# Reading a minibinder's interface with HPr, change by change

The target is the phosphocarrier protein HPr from Streptosporangiales, possibly a single domain of it: MAERKVTVESEVGLHARPAATFVQTATKAPMDVTVVKMGSGGTPVNAKSILSVLALDVRHGDTIIISAEGDGADSVLDQLAAIASAS

The starting design is a 93-residue minibinder: QSLLQGLSGSMSASAVVKFVKKTLDGVPPDNDELTIALLYLFYRDIRKMKLRREIFKELRASDSFRRNVERVRKNYKDDPDVIKLLDSIYQEQ

The target's site combines helical residues R17, A20, V23, Q24, I50, L51, L54 and A55 with loop residues E11, V12, H15, A16, D57 and R59. The binder faces it mainly with helix 2, while helix 5 reaches target L51.

All structures and changes in binding here come from prediction, not measurement. Each trial alters the running best, initially the starting design, and is compared with it.

## E33D+D81S

Is E33D+D81S expected to increase the binder's affinity for the target? No; a decrease is expected.

Binder E33, in helix 2, lies against target A20 and Q24 and hydrogen-bonds to the latter. The shorter aspartate loses that bond and only grazes the surface. Binder position 81, in helix 5, brushes target L51 either way. Lost reach at 33 is the likelier cause, though the changes are not separated.

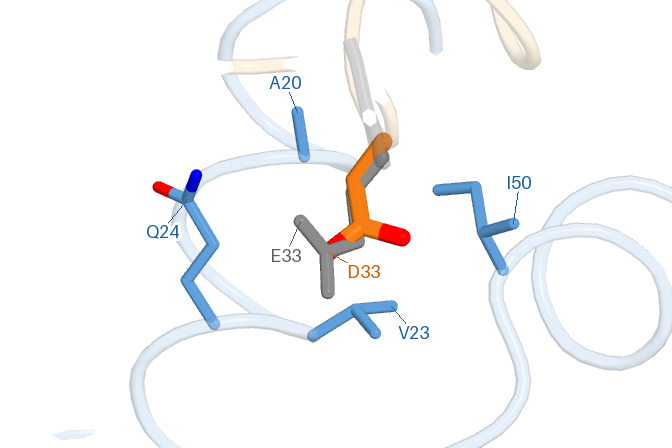
E33D beside target A20, V23, Q24 and I50, with the old side chain gray, the new one orange and target residues blue. In every panel, a dashed line is a polar contact in that particular model; some don't hold up in repeat predictions, and the text doesn't count them.

## E33Q

Say we engineer E33Q into the binder. Gain, loss, or no real change in binding? No real change is predicted.

Glutamine keeps glutamate's length but drops its charge. It still rests on target A20 and Q24, losing the hydrogen bond while adding contact with target I50. These effects may offset each other, and the starting design stays.

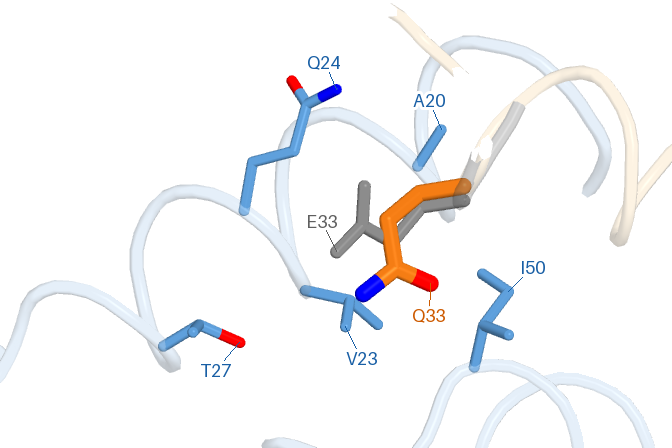
E33Q with target A20, V23, Q24, T27 and I50.

## A37P

Should we expect A37P to boost binding? No, expect a decline.

Binder A37, in helix 2, nestles among target A16, I50 and L54. With proline, the binder sits differently and position 37 meets target Q24 instead. Proline lacks the backbone hydrogen that a helix uses for bonding, so it may distort this one.

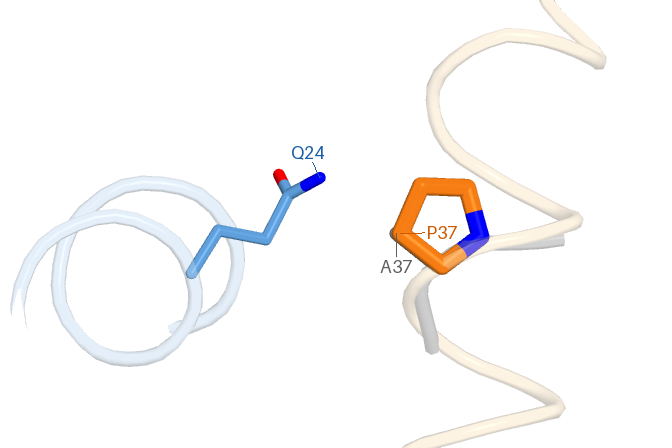
A37P and target Q24, with the old and new binders superimposed.

## A37G+D81N

Is A37G+D81N expected to raise affinity? No; a large decrease is expected.

Without alanine's methyl group, binder position 37 loses target A16 and scarcely reaches I50 and L54. Binder position 81 remains at the fringe of target L51. Glycine plausibly leaves a gap and loosens the helix, although D81N may contribute.

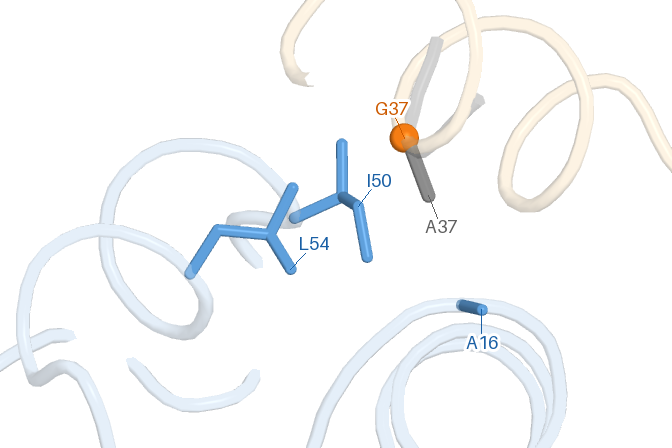
A37G among target A16, I50 and L54.

## E33L

Suppose we introduce E33L. Gain, loss, or no real change in binding? A predicted gain.

Leucine gives up the hydrogen bond to target Q24 but stays against that residue, and now meets target V23 and I50 instead of A20. A branched hydrocarbon probably suits this greasy patch better than a charged or polar tip. Elsewhere, binder R44 gains a salt bridge with target D57, which may also help. This variant becomes the running best.

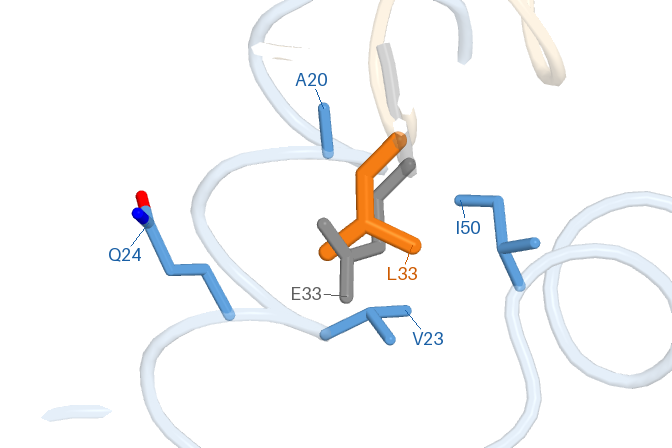
E33L with target A20, V23, Q24 and I50.

## Q1A+I36F

Should we expect Q1A+I36F to strengthen binding? No, expect a steep decline.

In the running best, binder loop residue Q1 touches target V12, and I36 in helix 2 leans on target I50 and L51. The variant cannot be placed reliably on the target, so its contacts are unknown. A phenyl ring could crowd the interface, but this pair alone cannot assign the blame.

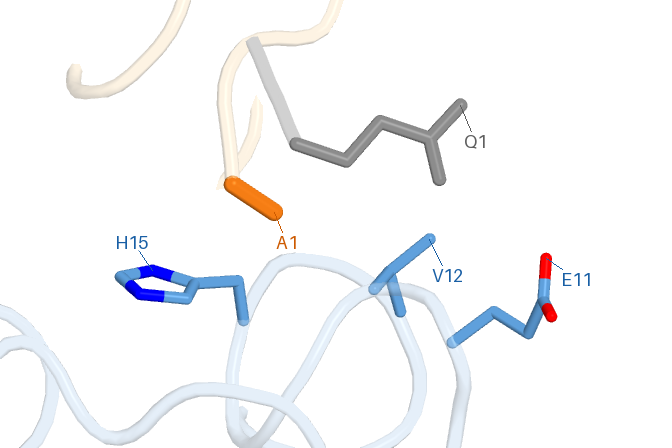
Q1A near target E11, V12 and H15.

## K21V

Is K21V expected to increase affinity? No; essentially no change is expected.

Binder position 21 sits in helix 1, where neither lysine nor valine makes lasting contact with the target. That probably explains why removing the charge matters so little. The running best keeps K21.

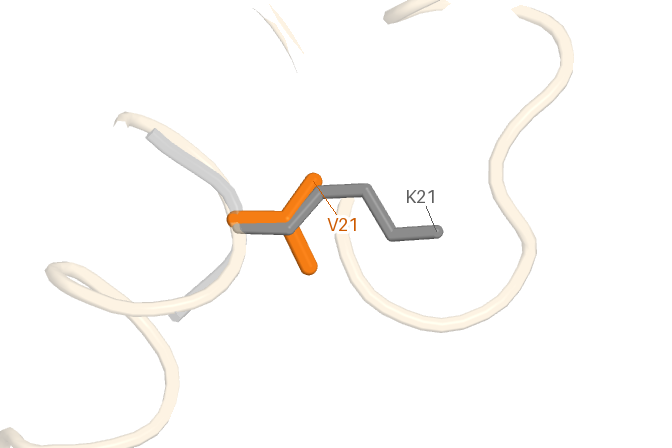
K21V, with no target residue close enough to draw.

## A37L+Y40Q

Say we build in A37L+Y40Q. Gain, loss, or no real change in binding? A large predicted loss.

The binder settles in a different orientation. Its position 37 leaves target A16, I50 and L54 for A20 and Q24. Binder Y40, also in helix 2, lies across target L51 and L54, whereas glutamine finds no stable partner. Crowding at 37 and lost hydrophobic cover at 40 could both contribute.

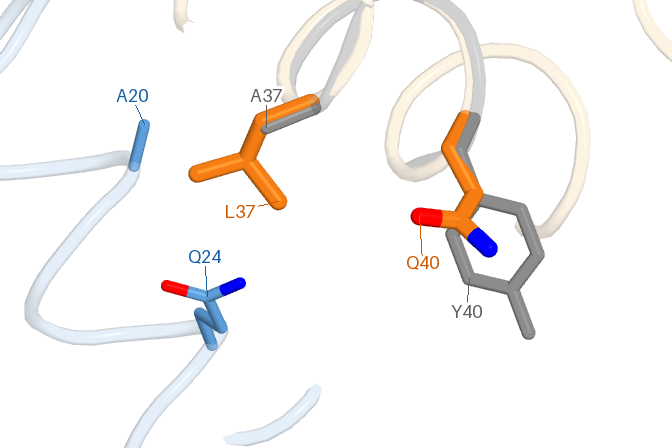
A37L+Y40Q and target A20 and Q24, with the old and new binders superimposed.

## A37L+L41F

Should we expect A37L+L41F to boost binding? No, expect a sharp decline.

Binder L41 lies a helical turn beyond A37 and contacts target H15 and A16. Both changes add bulk around target A16, and no dependable bound arrangement emerges. The larger side chains may hold helix 2 off the surface, though their separate effects are unknown.

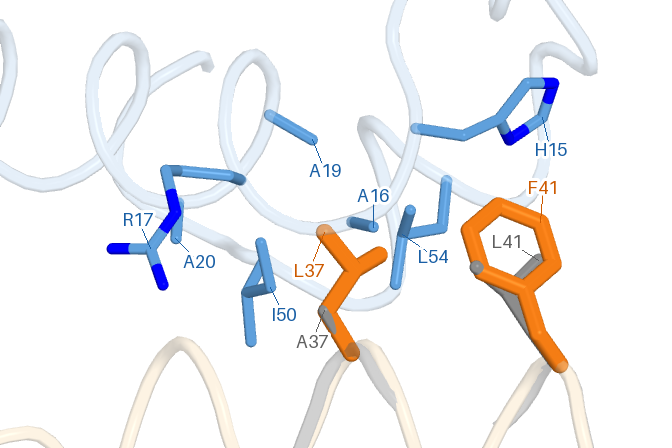
A37L+L41F overlaid on the running best's pose, with target H15, A16, R17, A19, A20, I50 and L54.

## L34M+A37N

Is L34M+A37N expected to improve affinity? No; a large decrease is expected.

Binder L34, in helix 2, normally rests against target A16, R17 and A20, but this variant's placement is uncertain. Methionine is a fairly mild substitute for leucine, while asparagine brings a larger, polar group into alanine's nonpolar niche. That makes A37N the stronger suspect, without isolating it.

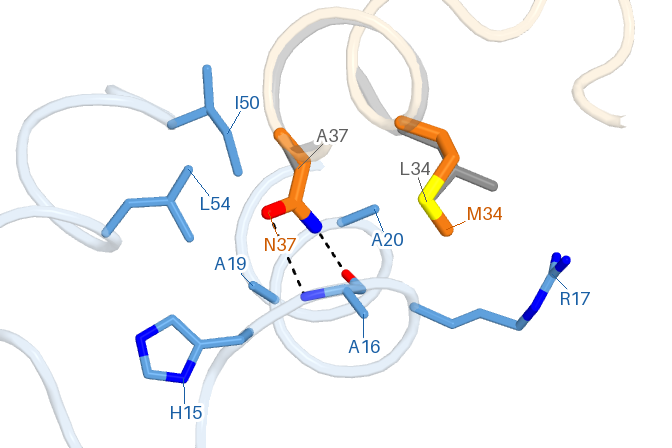
L34M+A37N with target H15, A16, R17, A19, A20, I50 and L54.

## Y40I

Suppose we make Y40I. Gain, loss, or no real change in binding? A large loss is predicted.

Tyrosine covers target L51 and L54; with isoleucine, the binder has no well-defined position. Hydrophobicity alone seems insufficient here. A shorter side chain branched near the backbone probably cannot replace the ring's reach and flat face.

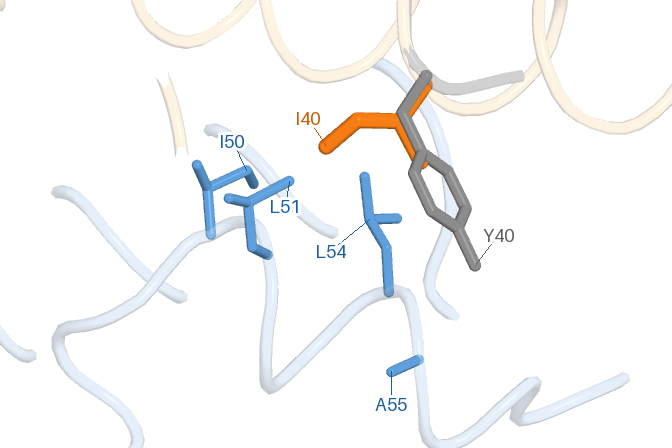
Y40I beside target I50, L51, L54 and A55.

## A37Y+L41Q

Should we expect A37Y+L41Q to tighten binding? No, expect a major decline.

Tyrosine puts a large ring where alanine fits among target A16, I50 and L54. Glutamine puts a polar amide where leucine meets target H15 and A16. Either could disrupt the fit, and the modelled complex is too uncertain to tell us more.

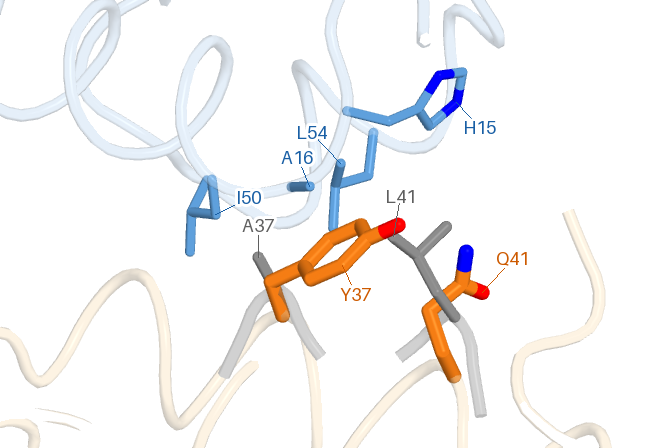
A37Y+L41Q with target H15, A16, I50 and L54.

## I36F

Is I36F alone expected to increase affinity? No; a large decrease is expected.

Replacing the isoleucine that meets target I50 and L51 again leaves the binder without a reliable placement. I36F is therefore enough to produce a loss like that of Q1A+I36F. The rigid ring is probably too bulky for this spot.

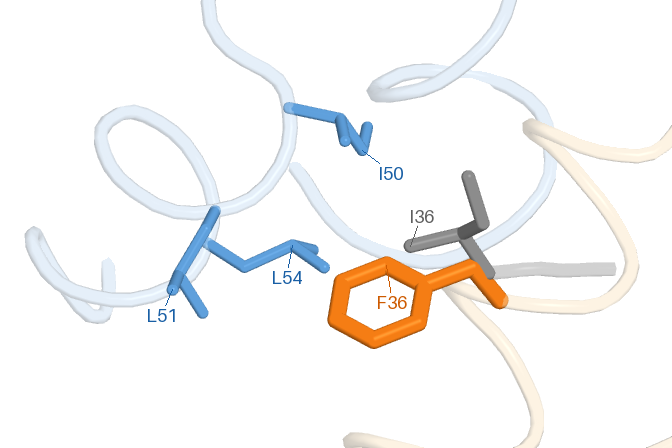
I36F beside target I50, L51 and L54.

## S8G+L85F

Say we engineer in S8G+L85F. Gain, loss, or no real change in binding? A gain is predicted.

Binder position 8, in a loop, has no persistent target contact before or after. In helix 5, F85 meets target L51 as leucine did, while binder I36 loses its contact with L51. The broader ring may cover that target leucine better, but an effect of glycine on the loop cannot be excluded. Both changes join E33L in the running best.

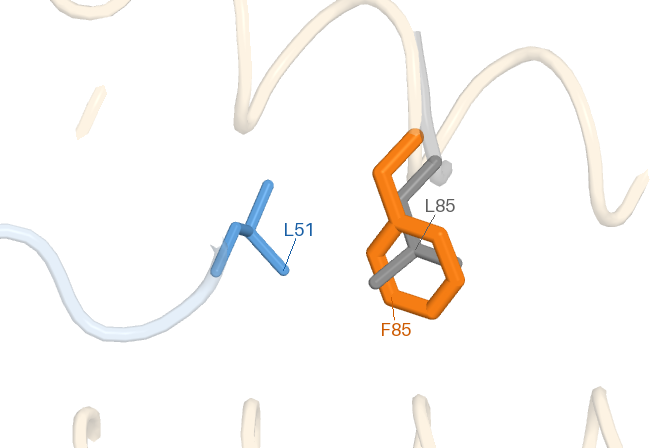
L85F beside target L51.

## L33R+F85M

Should we expect L33R+F85M to boost binding? No, expect a steep decline.

Binder L33 now contacts target A20, V23, Q24 and I50. Arginine brings a long, charged side chain to this mostly nonpolar patch, while methionine removes the ring beside target L51. No trustworthy arrangement of the complex results, and either change could be responsible.

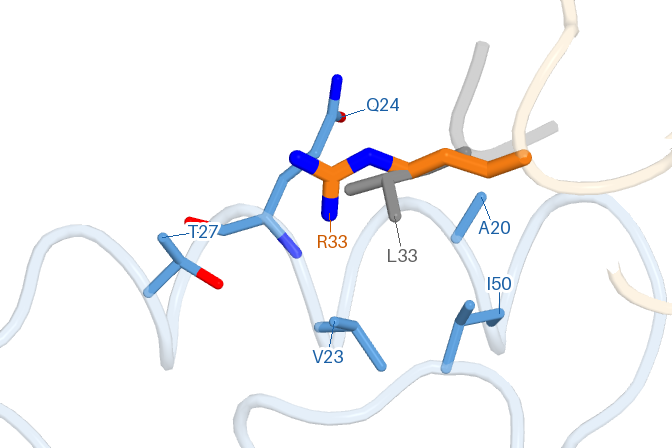
L33R with target A20, V23, Q24, T27 and I50.

## L33E+R53K

Is L33E+R53K expected to raise affinity? No; a decrease is expected.

Glutamate regains its hydrogen bond to target Q24 but loses V23 and I50. Binder N31 also bonds to target Q24, and binder Q1 picks up target R59. Binder position 53, in helix 3, stays off the interface. Together with E33L, this suggests that nonpolar contact at 33 outweighs the recovered bonds, though R53K is not tested alone.

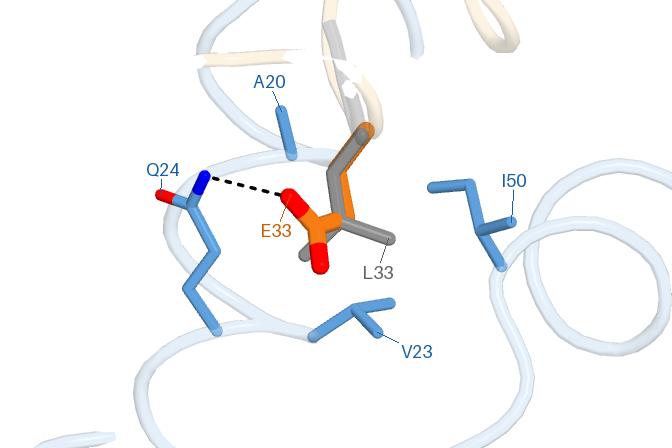
L33E with target A20, V23, Q24 and I50.

## Q1L

Suppose we introduce Q1L. Gain, loss, or no real change in binding? No real change is predicted.

Leucine touches target V12 just as glutamine does. Chain ends are often mobile, which may limit the value of a greasier contact here. The running best keeps Q1.

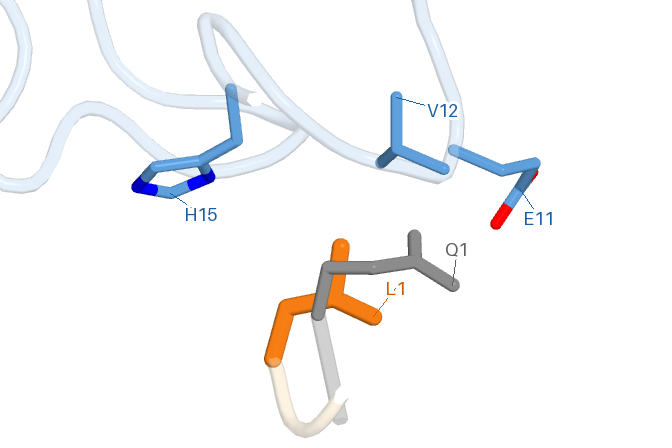
Q1L near target E11, V12 and H15.

## L38Y

Should we expect L38Y to boost binding? No, expect about the same.

Binder L38, in helix 2, only skims target A16. Tyrosine makes fuller contact with it, and binder Q1 gains contact with target R59. The contacts do not explain why no benefit follows, and the change is not carried forward.

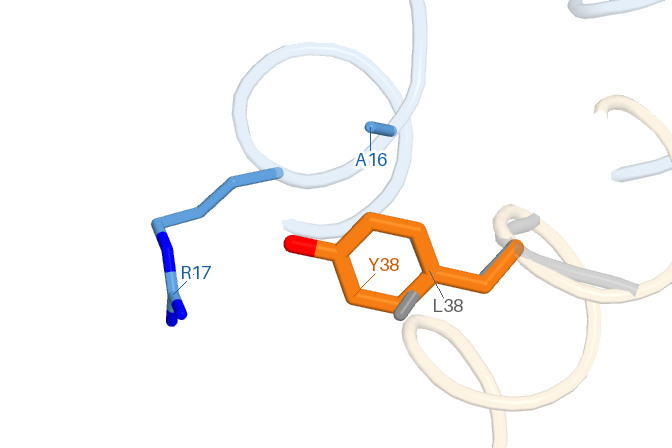
L38Y beside target A16 and R17.

## L33Y+L34R

Is L33Y+L34R expected to increase affinity? No; a large decrease is expected.

The binder's neighboring leucines together span target A16, R17, A20, V23, Q24 and I50. Once they are replaced, its position becomes uncertain. Tyrosine may be too large at 33, and arginine at 34 may repel target R17; this trial cannot distinguish the two.

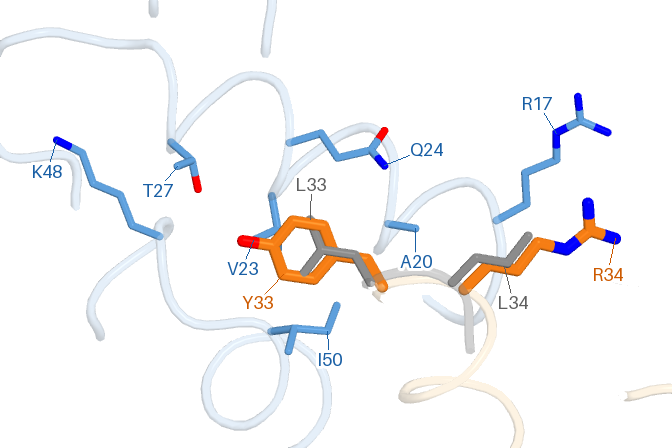
L33Y+L34R with target R17, A20, V23, Q24, T27, K48 and I50.

## What this target wants from a binder

The best design in the series carries S8G+E33L+L85F. It is predicted to bind far better than the start, with a confidently modelled interface.

Its sequence is: QSLLQGLGGSMSASAVVKFVKKTLDGVPPDNDLLTIALLYLFYRDIRKMKLRREIFKELRASDSFRRNVERVRKNYKDDPDVIKFLDSIYQEQ

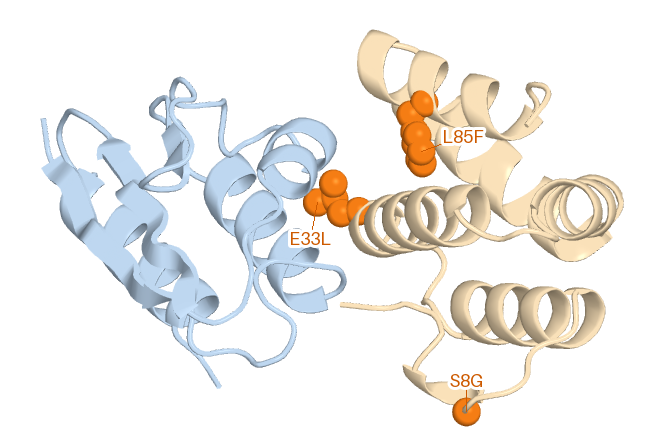
The whole final complex, with the target pale blue, the binder pale orange and side chains that differ from the start as orange spheres.

The predictions favor a closely fitted, largely hydrophobic face on binder helix 2. They prefer leucine at 33 against target A20, V23, Q24 and I50, isoleucine at 36 against I50, little alanine at 37 against A16 and L54, and tyrosine at 40 over L54. Binder L34 and L41 flank target A16, though the case for keeping them rests on paired changes.

From helix 5, binder V82 and F85 meet target L51, with phenylalanine favored in the company of S8G. Binder R44 forms a salt bridge with target D57 but also lies near the like-charged target R59, and its net value is untested.

The predictions argue against proline at 37, phenylalanine at 36 and isoleucine at 40. With less certainty, because most of the evidence comes from pairs, they also discourage glycine or larger side chains at 37 and charge or aromatic bulk at 33. The single changes at 1, 21 and 38 make little difference. Above all, they favor nonpolar side chains sized to the space the target offers.